Biochemist: We start with a nanobody against a DUF488 family protein.

The target: MDRVLRMKRVYDPPAGDDGHRVLVDRLWPRGLAKEAARVDEWPKEVTPSTELRKWYHEDPDGRRDEFTRRYLHELDGPDQQAGLARLWAALGRGPVTLLTSAKDVAHSHVPVLVSVLEGKPGSGGHGGRPHGGGPKS

The starting nanobody: QVQLVEYGGGSVQAGGYLRLSCVASGSSISDYIMGWYRQAPGKERELVASITTYGTTNYADSVKGRFTISRDNAKNTVYLQMNSLKPEDTAVYYCAALDVRSLGGMYWGQGTQVTVSS

Structure prediction before any mutation:
């Protein structure tokens, strides 16, 4: 199964191939009208808690690993799992683009969320995750 | 990590029923969001039903009211009860497991064929 999942700044213009456009920030982007953003879904439950986000922004370079662990833990909650399941369903129907106002998307929470949502048939049947064990590829 | 094997597929007349089972090994399903997907010829794979570790369920609109997902963590098994089957339900059905706490952790079975004849 080959699903299309992208990350994009919400301020970048909508593209015809974005598919289902999902805002994954807790707060609405400053200075952007809802009509212009063309956001199809705003699942706040899959975003980091306000407390975690503020804590991370005090020292992003030093806190990245711990932020990732805490965010993954938050995503395991009941509302969060329900939200993830809905996004999973959307990926089955077509392309999904995750949108954020973060200036540096690569160091935002969005790559963590992308990693949770991605998966491949049969990838977990032999030796688990591709992580650097013996006969790897 | 977790390996998933589907059972219970087959052929049935419209209006009939089937119960699919997905037996897991290698890990306990108690830590996974479990789901059933299906793929009909010429169509994209779609999520049919999911069940969280808390028991919260979600269904595709096309099956709501007819299909029921359940989990039995003690038997490491997930079920899909399919009632009032229609020819449109004909597809390969796949069991899936999502480990939220592990980066990139989604696992699939090999699928089981369900065929519903008029």
């Amino acid at each position: 199964m080959d699903r299309v999942l992208r990350m994009k700044r919400v301020y970048d213009p909508p593209a015809g191939d974005d598919g289902h456009r999902v805002l994954v920030d807790r707060l609405w982007p400053r200075g952007l009208a809802k009509e212009a953003a063309r956001v199809d879904e705003w699942p706040k439950e899959v975003t980091p808690s306000t407390e975690l986000r503020k804590w991370y922004h005090e020292d992003p370079d030093g806190r990245r690993d711990e932020f990732t662990r805490r965010y993954l833990h938050e995503l395991d909650g009941p509302d969060q799992q329900a939200g993830l399941a809905r996004l999973w369903a959307a990926l089955g129907r077509g392309p999904v683009t995750l949108l954020t106002s973060a200036k540096d998307v690569a160091h935002s929470h969005v790559p963590v969320l992308v990693s949770v949502l991605e998966g491949k048939p049969g990838s977990g049947g032999h030796g688990g995750r591709p992580h650097g064990g013996g006969p790897k590829s | 990590q977790v390996q998933l094997v589907e059972y219970g597929g087959g052929s049935v007349q419209a209006g009939g029923y089937l119960r699919l089972s997905c037996v897991a090994s290698g890990s306990s399903i108690s830590d996974y969001i479990m789901g059933w997907y299906r793929q009909a010829p010429g169509k994209e794979r779609e999520l049919v039903a999911s069940i969280t570790t808390y028991g919260t369920t979600n269904y595709a609109d096309s099956v709501k009211g007819r299909f029921t997902i359940s989990r039995d963590n003690a038997k490491n098994t997930v079920y899909l009860q399919m009632n009032s089957l229609k020819p449109e339900d004909t597809a390969v059905y796949y069991c899936a497991a999502l480990d939220v706490r592990s980066l990139g952790g989604m696992y699939w079975g090999q699928g089981t064929q369900v065929t519903v004849s008029s």

How does it sit?

Structural biologist: It covers a mostly helical surface. CDR1 and CDR2 gather around target Q81, CDR3 lies against target L72, L75, D76 and L84, and both framework and CDR3 meet target W88. Numbering is sequential along each chain, not an antibody scheme. All structures and outcomes here are computed predictions, and real binding may differ.

Biochemist: What comes of D to S at position 31 and T to S at 53?

Structural biologist: Predicted affinity is higher, making this the baseline that further replacements build on. Binder S53 keeps threonine's hydrogen bonds to target Q81, while S31 now grazes target D76 and Q81. Removing an acid near D76 may help, but neither replacement is isolated.

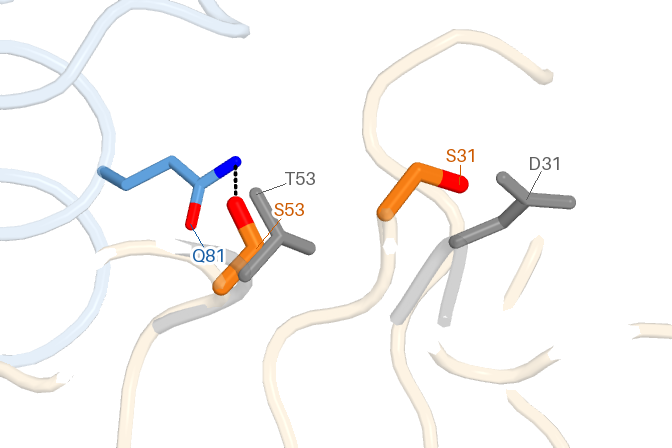
T to S at 53 and D to S at 31 near target Q81, with old side chains gray, new ones orange and target residues blue. The close-ups each come from a single predicted structure, whose polar contacts are dashed; only those that persist from model to model count as bonds in the text.

Biochemist: And V to T at 100, G to Y at 105 and Y to R at 107?

Structural biologist: This design has lower predicted affinity, so the baseline stays. Binder T100 trades valine's packing against target D76 and L84 for a hydrogen bond to D76, perhaps a poor exchange in a partly greasy spot. Binder Y105 reaches target K120, R107 finds no steady partner, and contacts with target S115 disappear.

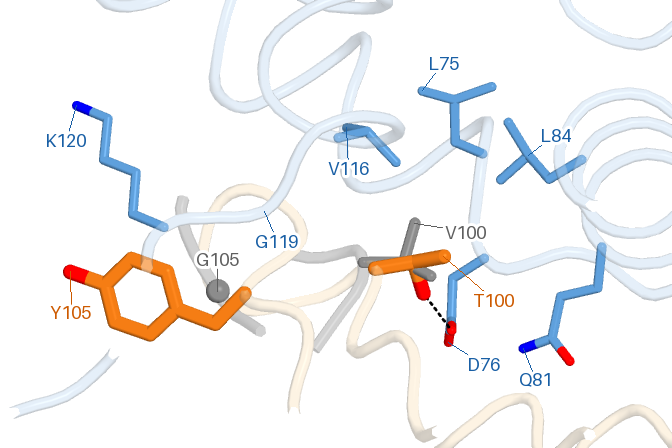
V to T at 100 and G to Y at 105, with target D76, L84 and K120.

Biochemist: What about S to N at 50 with Y to L at 54?

Structural biologist: Predicted affinity is lower. Binder N50 gains a hydrogen bond to target A85, but L54 touches only target P78. Tyrosine also covers target G77 and Q81 and hydrogen-bonds to the D76 backbone, so its loss plausibly outweighs the gain.

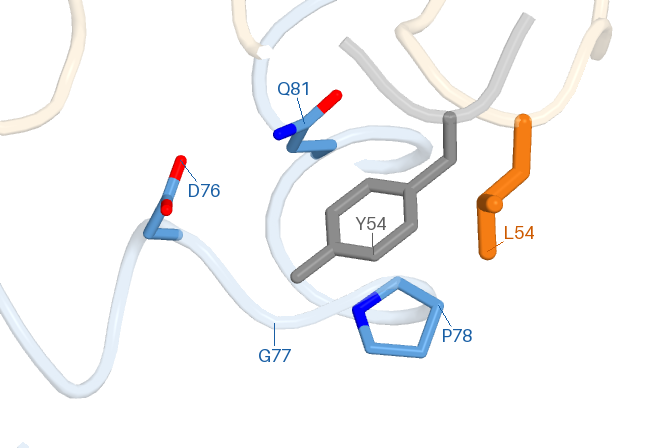
Y to L at 54, with target D76, G77, P78 and Q81.

Biochemist: T to V at 52 and L to A at 103?

Structural biologist: Much lower predicted affinity. Position 52 still rests against target Q81. Leucine at 103 spans target T68, L72 and S115, whereas alanine scarcely reaches S115, making lost hydrophobic packing the likelier cause.

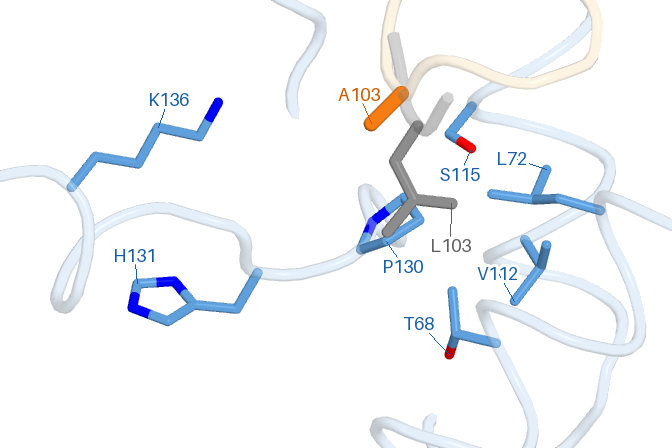
L to A at 103, with target T68, L72 and S115.

Biochemist: How does L to G at 98 fare alone?

Structural biologist: Predicted affinity is lower. Leucine lies against target W88 and V116, while glycine only brushes W88. Other CDR3 contacts go too, so having no side chain here may loosen the loop.

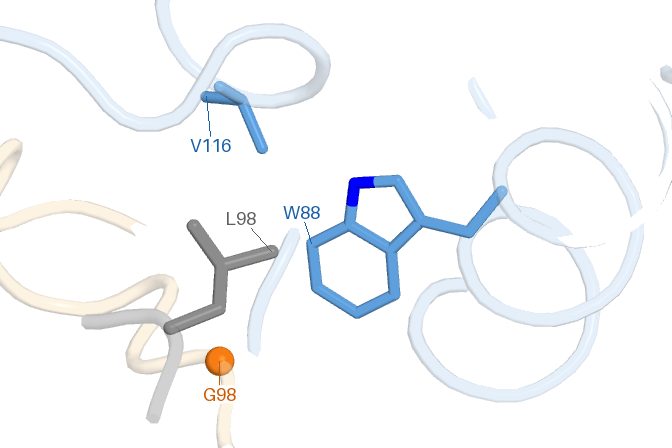
L to G at 98, with target W88 and V116.

Biochemist: And V to L at 100, G to T at 104 and Y to P at 107?

Structural biologist: Predicted affinity is about the same, and the baseline stands. Binder L100 keeps target L84 and exchanges D76 for V116. Position 104 loses its backbone hydrogen bond to target S115, and P107 makes no lasting contact. Gains and losses may cancel.

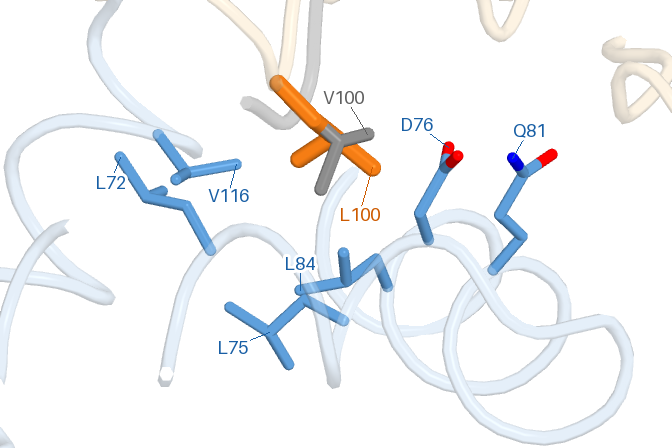
V to L at 100, with target D76, L84 and V116.

Biochemist: S to T at 31, S to E at 53 and L to F at 103?

Structural biologist: Predicted affinity is far lower. The nanobody cannot be placed reliably, so its new contacts are unknown. Glutamate might be repelled by target D76, or phenylalanine might crowd leucine's place at target L72.

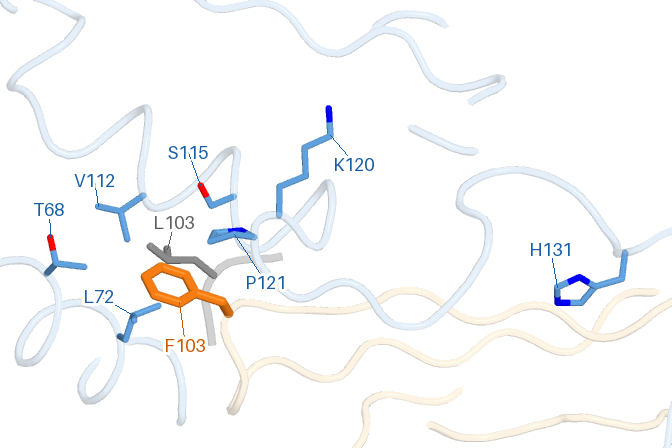
L to F at 103, with target T68, L72 and S115.

Biochemist: What does M to L at 106 do?

Structural biologist: It gives higher predicted affinity and joins the baseline. Both side chains lean on target W88, and the pose shifts, shedding contacts with target T68, S115 and V116. Leucine is less flexible, but the contacts don't explain the gain.

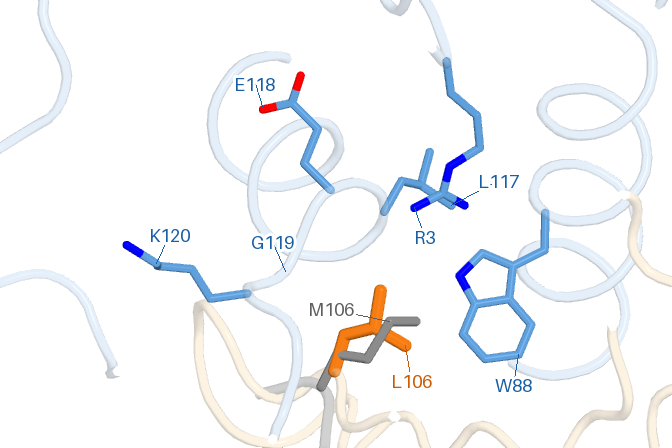
M to L at 106, with target W88 and G119.

Biochemist: Then Y to K at 32, L to S at 98 and S to R at 102?

Structural biologist: Predicted affinity is higher, and all three carry forward. Position 32 remains without a steady contact, S98 still meets target W88, and R102 now skims target L72. In the shifted pose, binder R101 gains target H73, while L103 leaves target S115 and L106 leaves target W88. No single replacement can take the credit.

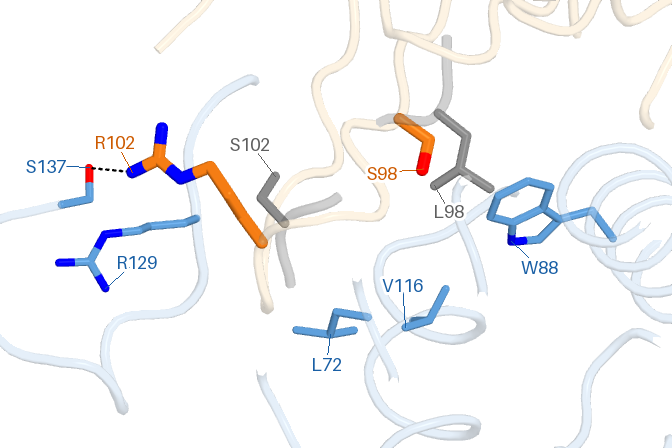
L to S at 98 and S to R at 102, with target L72 and W88.

Biochemist: How about S to D at 53?

Structural biologist: That makes predicted affinity much lower. Serine hydrogen-bonds to target Q81, but with aspartate no dependable pose emerges. A negative charge near target D76 is a plausible cause, consistent with the glutamate design.

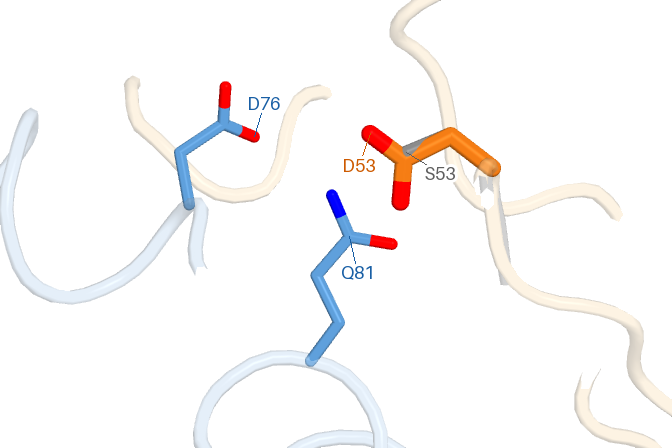
S to D at 53, laid onto the baseline pose beside target D76 and Q81.

Biochemist: S to L at 50 and L to F at 106?

Structural biologist: Predicted affinity is essentially unchanged, so neither is kept. Binder L50 makes fuller contact with target A85 and adds W88, while F106 meets target G119 as leucine does. The added bulk brings no evident benefit.

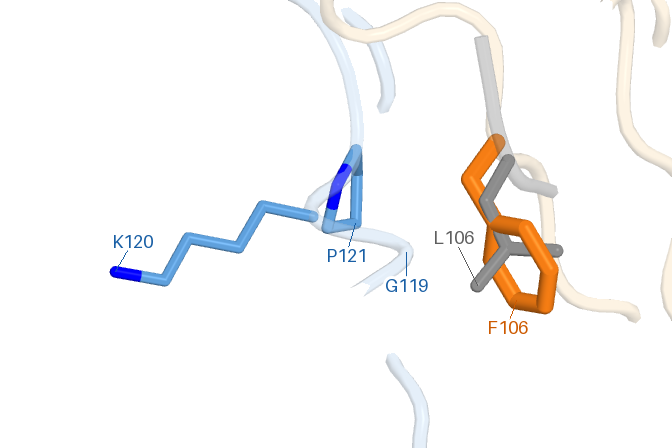
L to F at 106, with target G119 and K120.

Biochemist: And R to G at 102?

Structural biologist: The design's predicted affinity is far lower. Arginine only grazes target L72, and losing that hardly explains the drop. Its charge may suit the region around target D76, or glycine may make CDR3 too flexible.

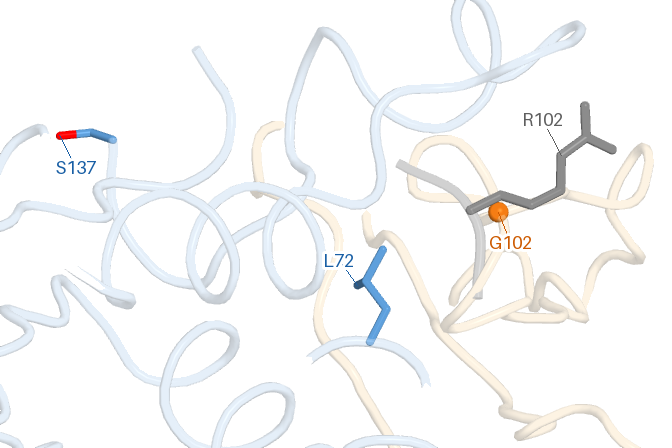
R to G at 102, with target L72.

Biochemist: What happens with V to W at 100?

Structural biologist: Predicted affinity is much lower. Tryptophan keeps valine's contacts with target L75 and L84 and adds D76 and Q81, but the pose moves and binder R101 loses target H73. The ring is probably too large, despite touching more.

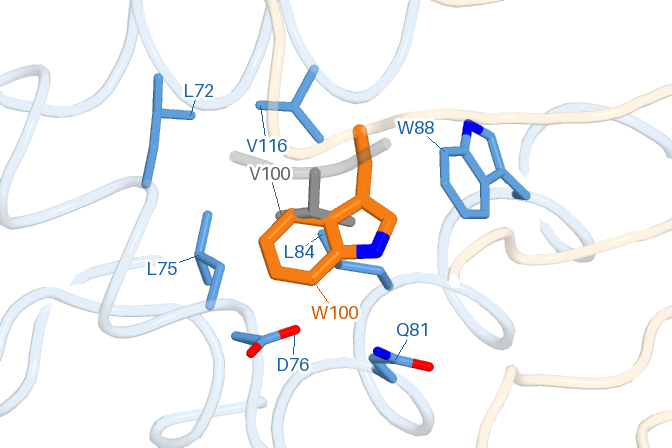
V to W at 100, with target L75, D76, Q81 and L84.

Biochemist: S to I at 53, R to G at 101 and L to W at 106?

Structural biologist: Far lower predicted affinity, with no trustworthy pose. Isoleucine lacks serine's hydroxyl for target Q81, glycine cannot form arginine's salt bridge to target D76, and tryptophan adds bulk where leucine meets target G119. Any could contribute.

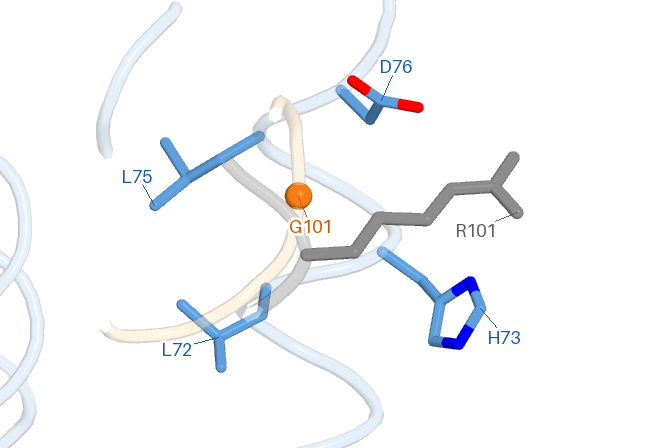
R to G at 101, laid onto the baseline pose beside target H73 and D76.

Biochemist: What about S to R at 53, Y to F at 54 and T to A at 56?

Structural biologist: Together they give much lower predicted affinity. Binder R53 gives up the hydrogen bonds to target Q81 and forms a salt bridge with target D76, while binder R101 loses its own, suggesting competition. Binder F54 keeps the ring packing without the hydroxyl's bond, and position 56 loses a faint touch on target A82.

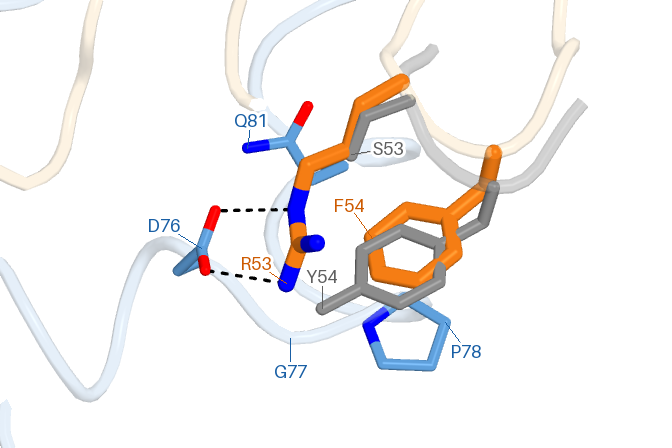
Y to F at 54 and S to R at 53, with target D76, P78 and Q81.

Biochemist: I to S at 33 and R to E at 102?

Structural biologist: Predicted affinity is far lower, and the placement is uncertain. Serine probably cannot match isoleucine's packing against target Q81 and W88, and glutamate reverses the charge near target L72. Their effects can't be separated.

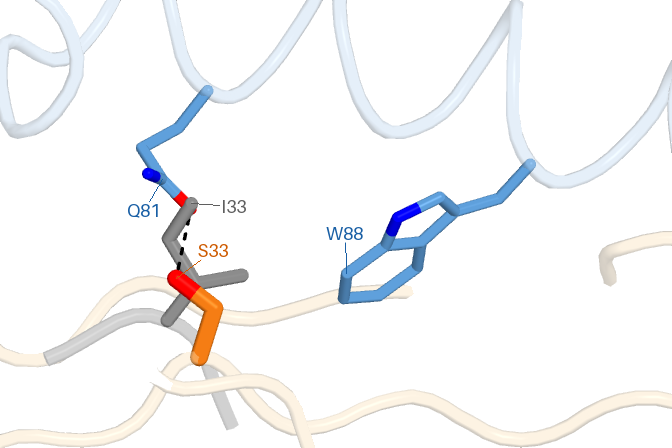
I to S at 33, with target Q81 and W88.

Biochemist: And S to A at 31 with I to V at 33?

Structural biologist: Predicted affinity stays about level, leaving the baseline in place. Binder A31 brushes target D76 and Q81 as serine does, and V33 retains target Q81 and W88, so a slightly smaller hydrophobic residue seems tolerated.

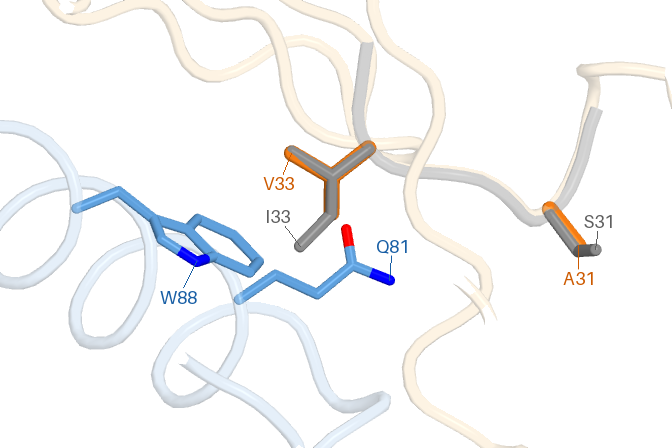
I to V at 33 and S to A at 31, with target Q81 and W88.

Biochemist: Which design is best overall?

Structural biologist: The one carrying S31, K32, S53, S98, R102 and L106. Its predicted affinity is much higher than the starting design's, and its interface is modelled with confidence.

Its sequence: QVQLVEYGGGSVQAGGYLRLSCVASGSSISSKIMGWYRQAPGKERELVASITSYGTTNYADSVKGRFTISRDNAKNTVYLQMNSLKPEDTAVYYCAASDVRRLGGLYWGQGTQVTVSS

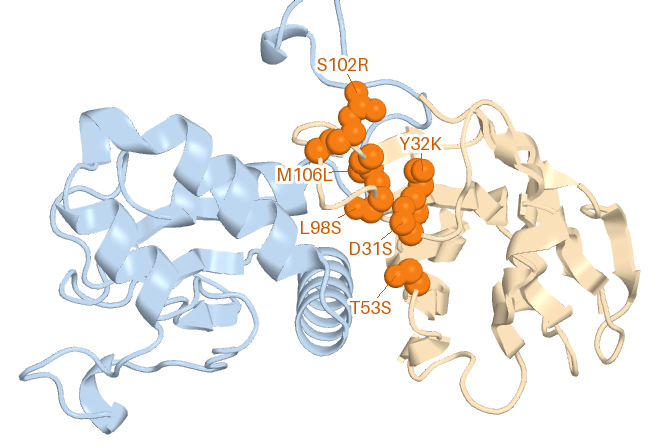
The final complex, with the target pale blue, the binder pale orange and side chains that differ from the start as orange spheres.

Biochemist: So what does this target want from a binder?

Structural biologist: The predictions favor surrounding target Q81 with a hydrogen-bonding serine at 53, tyrosine at 54, and isoleucine or valine at 33, which also meets target W88. In CDR3 they favor arginine at 101 paired with target D76, another arginine at 102, a medium-sized aliphatic residue at 100 against target L84, and leucine at 103 against target L72. Leucine is preferred to methionine at 106. Several of these preferences rest on combined replacements.

The clearest things to avoid are aspartate at 53, tryptophan at 100, and glycine at 98 or 102, each of which lowers predicted affinity on its own.